# Designing a minibinder against a DUF370 protein

The target is a DUF370 domain-containing protein from Clostridiaceae. Its binding site spans strands, helices and loops, with aromatic and aliphatic side chains lying among acidic ones.

Target sequence: MFLHLGENVAIPIKDIIGIFDIDSSMYGSDTAQFLRLAEEDGFVERITKEKPKSFVIAEVNKKSKIYLSQISSATLTKRSGIDYDL

Starting binder, 92 residues: DEDAEIEVYADEDGGLVIPIKIRNKYLFVRFGPLGKFPKAPIKSVEIELDGNEATVTVTYEDGEKKTRRYEVTSPLLKRLIRLLQSILAKLQ

Structure prediction before any mutation:
């Protein structure tokens, strides 16, 4: 089973480590710093030129990547088949 | 006020799943096989990282604790764990 992240990008659900909301004020600058450092180190793949709503962390073939998606974290979580009643 | 809910369980492949919901926004983390965590009311989740060993401790409302360990060697995953520690500290 694959999770579609937009723009014809899909990753195996079993390889997903986490799905995060980017715009949450709860996370503050810690999330922004995490993403900035990860992008500087080459871990980030931008799927769209639009402002991303979520990031997905995965480990595919022992390689860690972060995908920036325009699809909300709530939608991606629902599509992943992880049924959290949140 | 913010309503936060933390659950921990193992998926069918034994991965740890920590769904956190804040105002219809989701954060979840899935680590590799850790064995089963019962789905029960959770008081707190603590994650510690020492070198390449991450320790996840779930404390339930009845006072019971479940602890699982796994190896983390990826620098990205280590940074993720530090982010999760910060998030959990703010929620708990």
């Amino acid at each position: 089973m694959f999770l579609h992240l937009g723009e014809n990008v899909a990753i195996p659900i079993k390889d997903i480590i986490g799905i995060f909301d980017i715009d949450s004020s709860m996370y503050g600058s810690d999330t922004a710093q995490f993403l900035r450092l990860a992008e500087e180190d080459g871990f980030v793949e931008r799927i769209t030129k639009e402002k991303p709503k979520s990031f997905v962390i995965a480990e595919v073939n022992k390689k860690s990547k972060i995908y920036l998606s325009q699809i909300s974290s709530a939608t991606l979580t629902k599509r992943s088949g992880i049924d959290y009643d949140l | 006020d913010e309503d936060a809910e933390i659950e921990v369980y193992a998926d069918e492949d034994g991965g740890l799943v920590i769904p956190i919901k804040i105002r219809n926004k989701y954060l979840f983390v899935r680590f590799g096989p850790l064995g089963k965590f019962p789905k029960a009311p959770i008081k707190s989740v603590e994650i510690e990282l020492d070198g390449n060993e991450a320790t996840v401790t779930v404390t339930y409302e009845d006072g019971e604790k479940k602890t699982r360990r796994y190896e983390v060697t990826s620098p990205l995953l280590k940074r993720l764990i530090r982010l999760l520690q910060s998030i959990l500290a703010k929620l708990q």

All structures and outcomes here are computational: a prediction, not an assay, decides each comparison. Every round starts from the best design so far and is compared with it. Substitutions are always in the binder, and the target's residues are marked as such.

## Helix 1 and the strand pairing

In round 1, P to I at position 19 and L to K at position 76 render the binder less potent in predicted binding. P19 on strand 2 rests against target Y84, while L76 on helix 1 sits among target F34, F43, S64 and I66. The variant cannot be placed reliably on the target. A charge in that largely nonpolar pocket is a plausible cause, though neither substitution is tested alone.

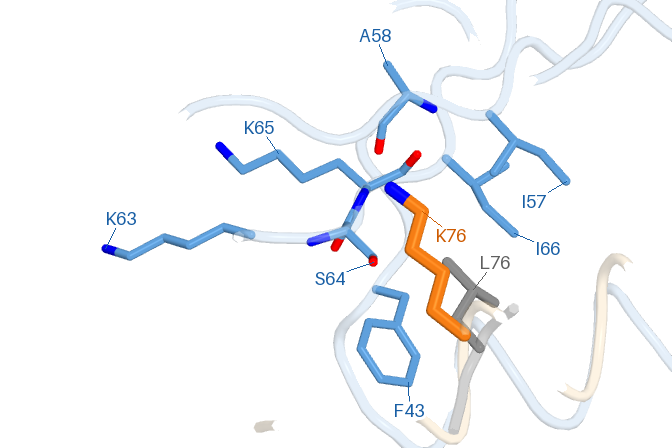
L to K at position 76, overlaid on the earlier pose, with the old side chain gray, the new one orange and target residues including F43, S64 and I66 blue. Here and below, any dashes link polar atoms that lie close in one sampled model; the text counts only contacts that most of the models share.

In round 2, the predicted affinity conferred by L to W at position 76 and R to V at position 79 trails that of the best design so far. R79 on helix 1 touches target F34, hydrogen bonds to the backbone of target L37 and forms a salt bridge with target D41. Again no dependable binding mode emerges. Tryptophan may be too bulky for the pocket that leucine fills.

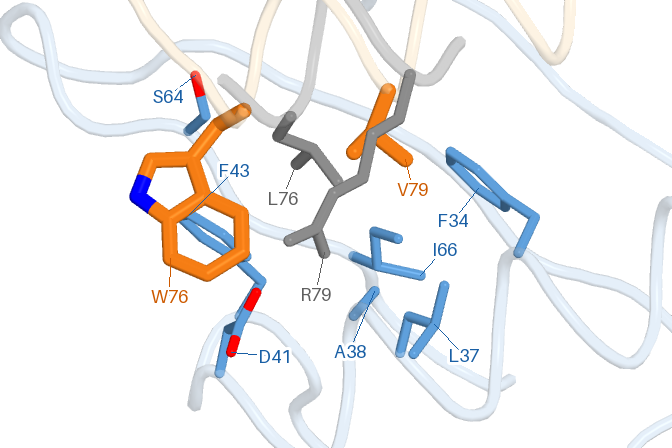
L to W at position 76 and R to V at position 79, overlaid on the earlier pose beside target F34, D41 and F43.

Round 3 brings Y to K at position 9 and F to L at position 28, which read as a predicted gain for binding. Both are carried forward. On strand 1, K9 gives up the tyrosine's packing with target Y84 but lies near target D83 and D85, whose negative charges may suit it. On strand 3, L28 keeps the backbone hydrogen bond to target I19 and trades contact with target G18 for T77. Binder V17 and R30 also pick up target I82.

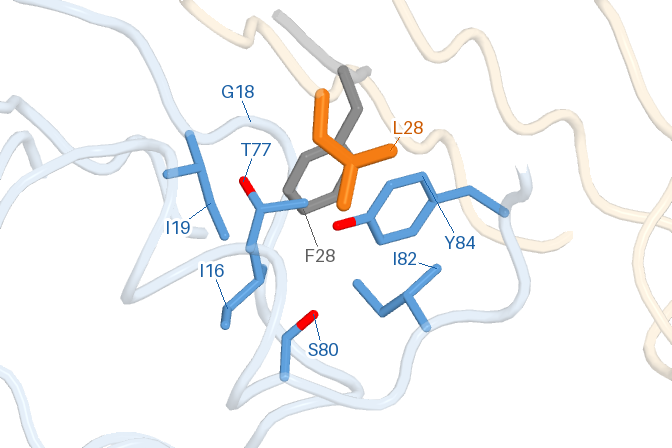
F to L at position 28, with target G18, I19, T77 and I82.

In round 4, R to M at position 30 and L to F at position 76 seem to diminish predicted affinity sharply. R30 on strand 3 hydrogen bonds to the backbone of target I13, K14 and I16, which a methionine side chain cannot do in the same way. Phenylalanine may also fit the leucine pocket poorly, but the variant's placement is too uncertain to confirm either idea.

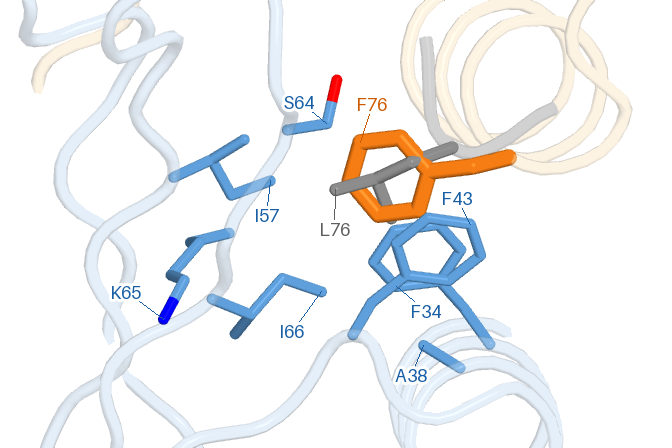
L to F at position 76, with target F34, F43 and I66.

Round 5 evaluates S to N at position 74 and L to M at position 80. This binder is predicted to bind more weakly than the best design so far. In the loop, N74 preserves the hydrogen bond to target S64. On helix 1, M80 still meets target F34 and I57 but loses target F20, suggesting that branched leucine fills this hydrophobic patch better.

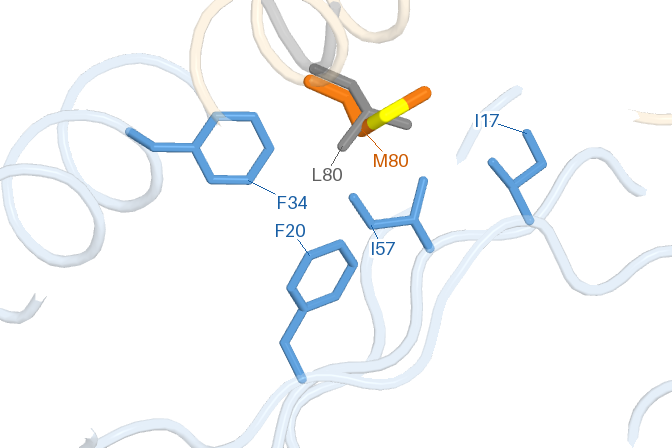
L to M at position 80, with target F20, F34 and I57.

If round 6's L to K at position 28 and R to H at position 30 go ahead, the best design so far is expected to remain much the better binder. Both positions pair with the target's strand, at its I19 and I17, and both touch target I82. The variant has no trustworthy docked structure. Lysine probably suits these nonpolar neighbours badly, and histidine lacks arginine's reach.

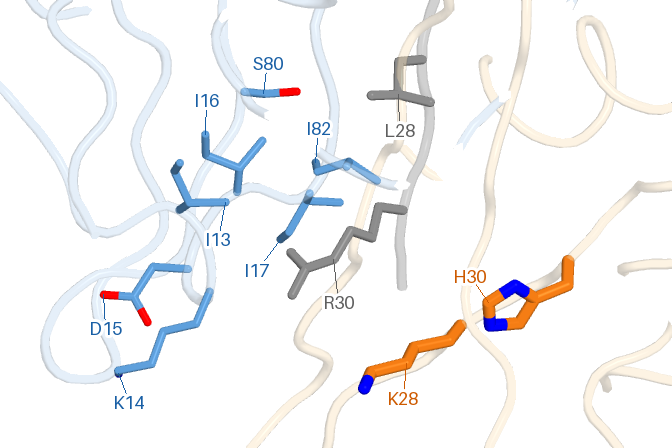
L to K at position 28 and R to H at position 30, overlaid on the earlier pose near target I13, I17 and I82.

## Along helix 1 and the neighbouring sheet

In round 7, K to W at position 9 and R to K at position 79 make for a less potent binder in the prediction. W9 restores aromatic contact with target Y84 but removes a positive charge near the acidic tail. K79 keeps the salt bridge to target D41 yet loses target L37. Binder Y26 also loses its hydrogen bond to target S73, so the cost could have several sources.

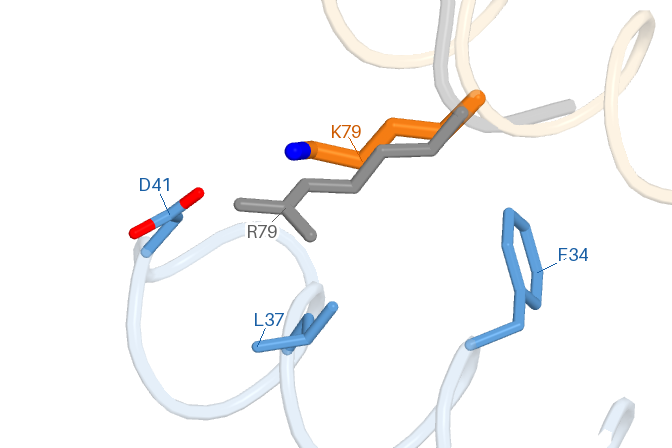
R to K at position 79, with target F34, L37 and D41.

In round 8, the modelled affinity from S to L at position 86 and I to M at position 87 falls below that of the best design so far. Near the end of helix 1, L86 cannot make serine's hydrogen bond to target D30, while M87 maintains contact with target Y27. Farther away, binder R30 loses contacts with target K14, I16 and I82. Which difference matters is unclear.

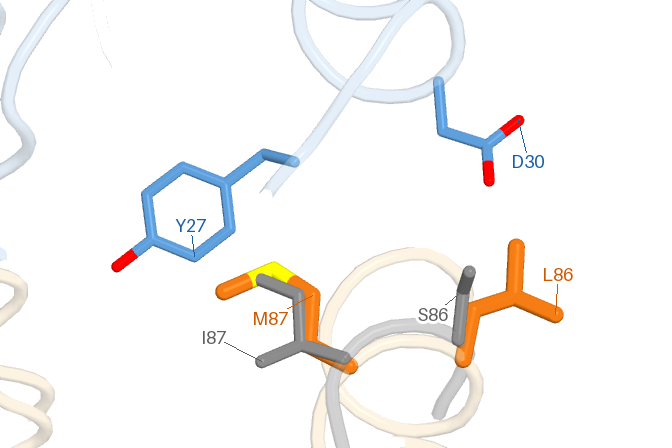
S to L at position 86 and I to M at position 87, with target Y27 and D30.

Round 9 brings P to V at position 19 and L to Y at position 83, which amount to a large predicted gain for binding. Both are kept. L83 reaches only target D30 and F34, whereas Y83 adds target F20, T31 and F55 and hydrogen bonds to that threonine. A ring with a polar tip appears well matched to this aromatic patch. V19 loses proline's contacts with target Y84 and L86, so tyrosine is the likelier contributor, although the pair is never separated.

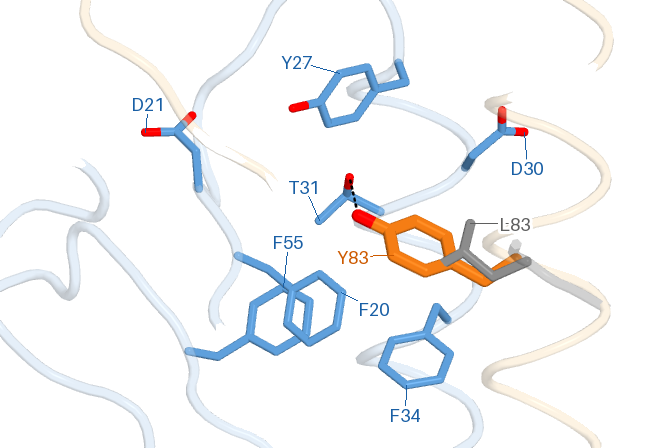
L to Y at position 83, with target F20, T31, F34 and F55.

In round 10, V to L at position 29 and L to T at position 76 appear to reduce computed affinity greatly. On strand 3, L29 loses valine's contact with target F20 and only grazes target I17. T76 retains target F43 and S64 but no longer reaches target F34, K65 or I66. The smaller, more polar threonine probably underfills the pocket.

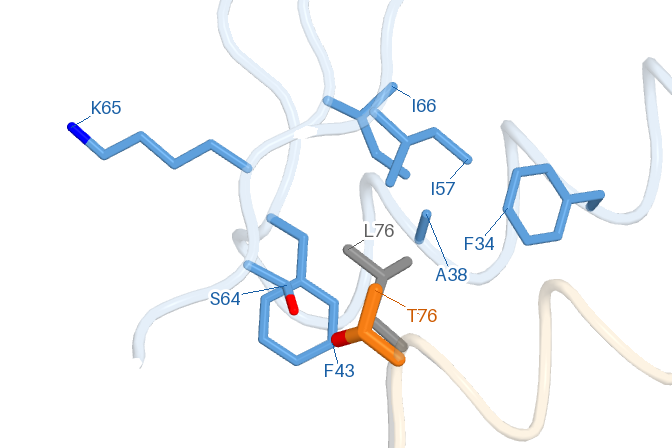
L to T at position 76, with target F34, F43, S64 and I66.

Round 11 evaluates Y to I at position 26 and L to F at position 28. The resulting binder is modelled as binding more weakly than the best design so far. On strand 3, I26 loses the backbone pairing with target D21 and the ring's packing against target S73 and T77. F28 gains target G18 and T77, yet the result agrees with round 3 in favoring the design that has leucine there.

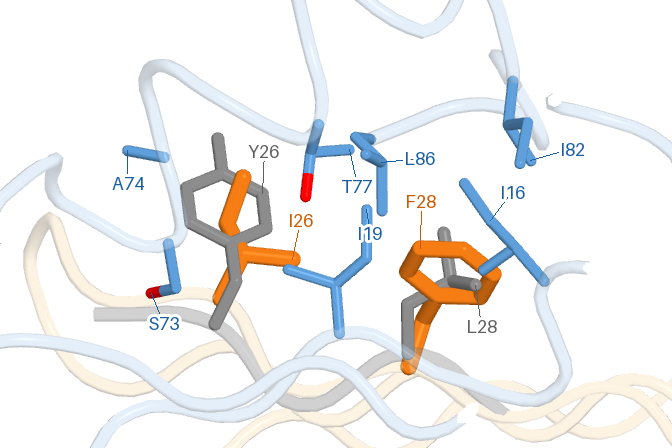
Y to I at position 26 and L to F at position 28, with target I19, S73, A74 and T77.

If round 12's R to I at position 30 and I to L at position 87 go ahead, the best design so far stays far ahead in predicted binding. I30 preserves the backbone pairing with target I17 but loses the hydrogen bonds to target I13 and I16, suggesting that strand pairing is only part of arginine's role. L87 loses target Y27, and binder Y26 no longer pairs with target D21.

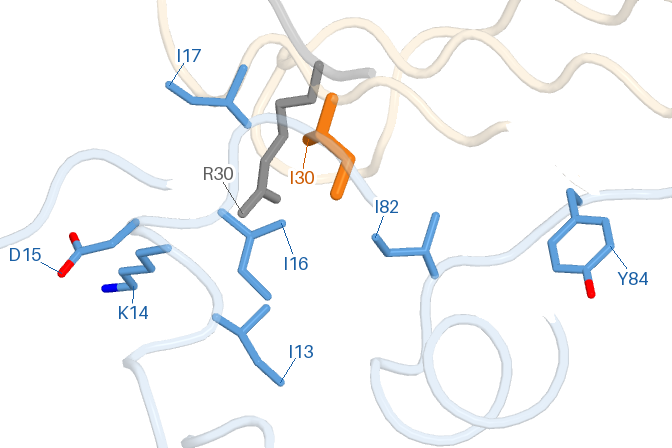
R to I at position 30, with target I13, I16, I17 and I82.

In round 13, R to F at position 79 and I to L at position 87 are predicted to render the binder far less potent at binding the target. F79 keeps target F34 but loses both target L37 and the salt bridge to target D41. L87 again comes away from target Y27, which hints that side-chain branching matters even when size stays the same.

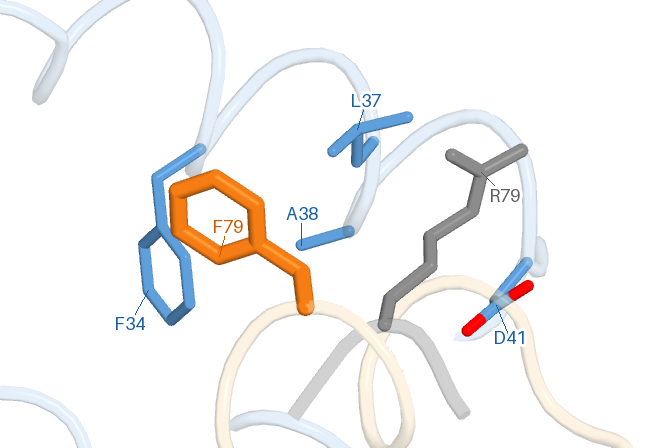
R to F at position 79, with target F34, L37 and D41.

In round 14, the computed affinity conferred by G to P at position 32 and S to N at position 86 exceeds that of the best design so far. Both are carried forward. Loop position 32 has no lasting target contact before or after, and N86 merely brushes target D30 where serine makes a hydrogen bond. The contacts do not explain the gain, though proline may stiffen the loop.

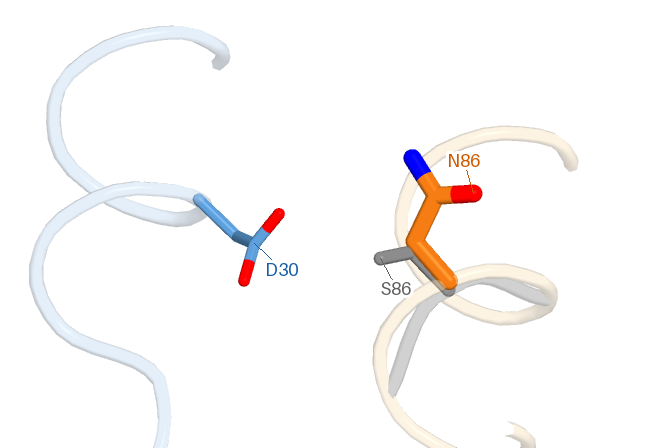
S to N at position 86, with target D30.

## The target's tail and the interface edges

Round 15 brings I to M at position 6 and E to S at position 7, which count as a gain in expected binding. Both are kept. Neither original residue on strand 1 holds the target steadily. M6 only skims target L86, but S7 lies against target D85 and L86 and hydrogen bonds to the aspartate's backbone. Binder K9 gains a salt bridge to target D85, and binder E5 and V19 add tail contacts. Removing a negative charge plausibly lets the acidic tail settle closer.

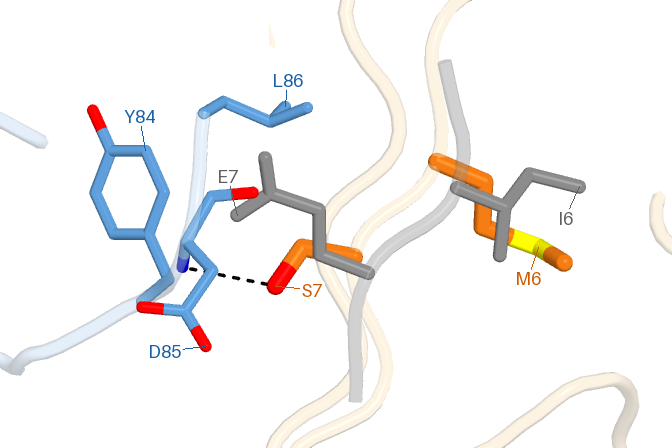
I to M at position 6 and E to S at position 7, with target Y84, D85 and L86.

In round 16, V to I at position 19 and R to Y at position 30 seem to lower modelled affinity steeply. Like isoleucine before it, Y30 keeps the pairing with target I17 but loses the bonds to target I13 and I16. It also loses target I82. Binder I19 trades target Y84 for D83, and binder S7 lets go of target D85, so the tail appears disturbed as well.

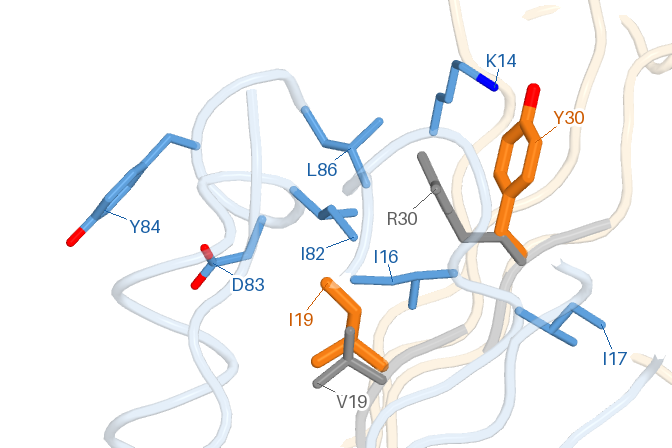
V to I at position 19 and R to Y at position 30, with target I16, I17, I82 and Y84.

Round 17 evaluates V to F at position 17 and V to M at position 19. This binder is predicted to bind far more weakly than the best design so far. F17 keeps target I82 and adds target L86, but M19 loses target Y84 and L86, and binder E5 and S7 shed tail contacts. Larger side chains on strand 2 may displace the tail from the sheet.

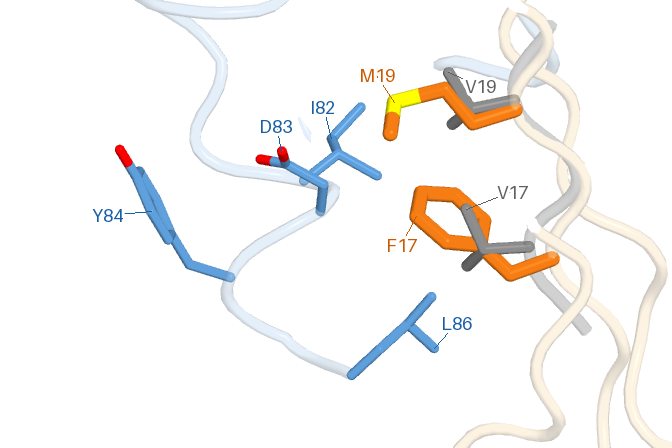
V to F at position 17 and V to M at position 19, with target I82, Y84 and L86.

If round 18's L to I at position 77 and R to L at position 79 go ahead, the best design so far is expected to be roughly matched as a binder. Neither is kept. On helix 1, I77 has a looser hold on target I17 and S64. L79 gives up the salt bridge to target D41 but retains target F34 and L37 and adds target A38. Nonpolar packing may therefore make up for the lost charge pair.

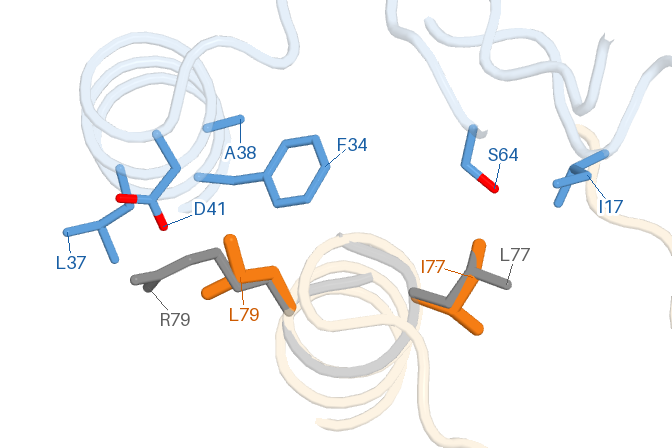
L to I at position 77 and R to L at position 79, with target I17, F34, L37, A38 and D41.

In round 19, K to E at position 25 and I to A at position 87 leave the binder less potent in predicted binding. On strand 3, K25 lies against target D21 and D23. E25 finds hydrogen bonds to target S24 and S25 but brings a like charge close to target D21, while the short A87 loses target Y27. Both repulsion and lost packing could contribute.

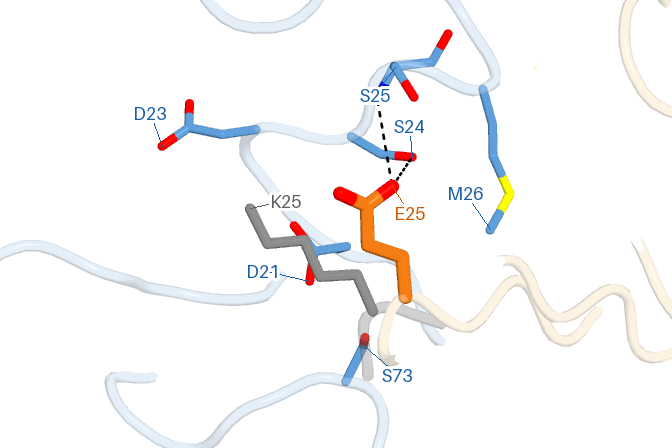
K to E at position 25, with target D21, D23, S24 and S25.

## The whole interface

The overall best design comes from round 15 and is predicted to bind far better than the start, with a confidently modelled interface. It carries M6, S7, K9, V19, L28, P32, Y83 and N86, accumulated over rounds 3, 9, 14 and 15.

Final sequence: DEDAEMSVKADEDGGLVIVIKIRNKYLLVRFPPLGKFPKAPIKSVEIELDGNEATVTVTYEDGEKKTRRYEVTSPLLKRLIRYLQNILAKLQ

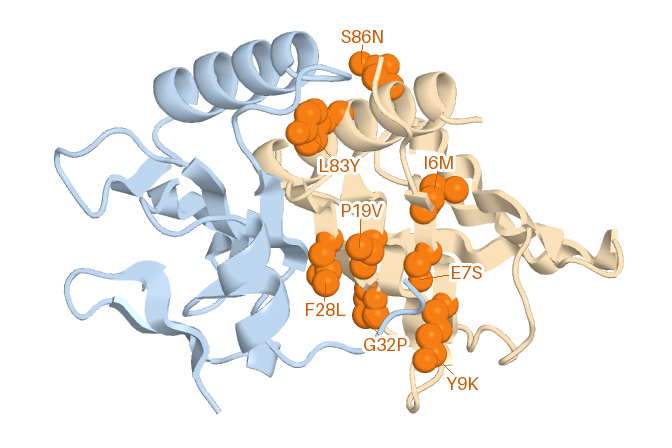
The final complex, with the target pale blue, the binder pale orange and side chains that differ from the start as orange spheres.

Because substitutions come in pairs, preferences at single positions are inferences. On helix 1, the predictions favor leucines at positions 76 and 80 against the hydrophobic surface around target F20, F34 and F43, tyrosine at position 83 to combine aromatic packing with a hydrogen bond to target T31, and isoleucine at position 87 against target Y27. Position 79 does best with a side chain that reaches both target F34 and L37, as arginine and leucine do.

On strand 3, they favor Y26, L28 and R30, whose backbones pair with target D21, I19 and I17, with the arginine also bonding to the backbone of target I13 and I16. Facing the target's tail, they favor compact valines at positions 17 and 19, a small polar residue at position 7 and a positive charge at position 9.

The predictions argue against bulky side chains at positions 17 and 19, and against negative charge at positions 7 and 25, beside the target's aspartates. Most consistently, they argue against replacing binder L76 or R30: every variant that does so is predicted to bind more weakly.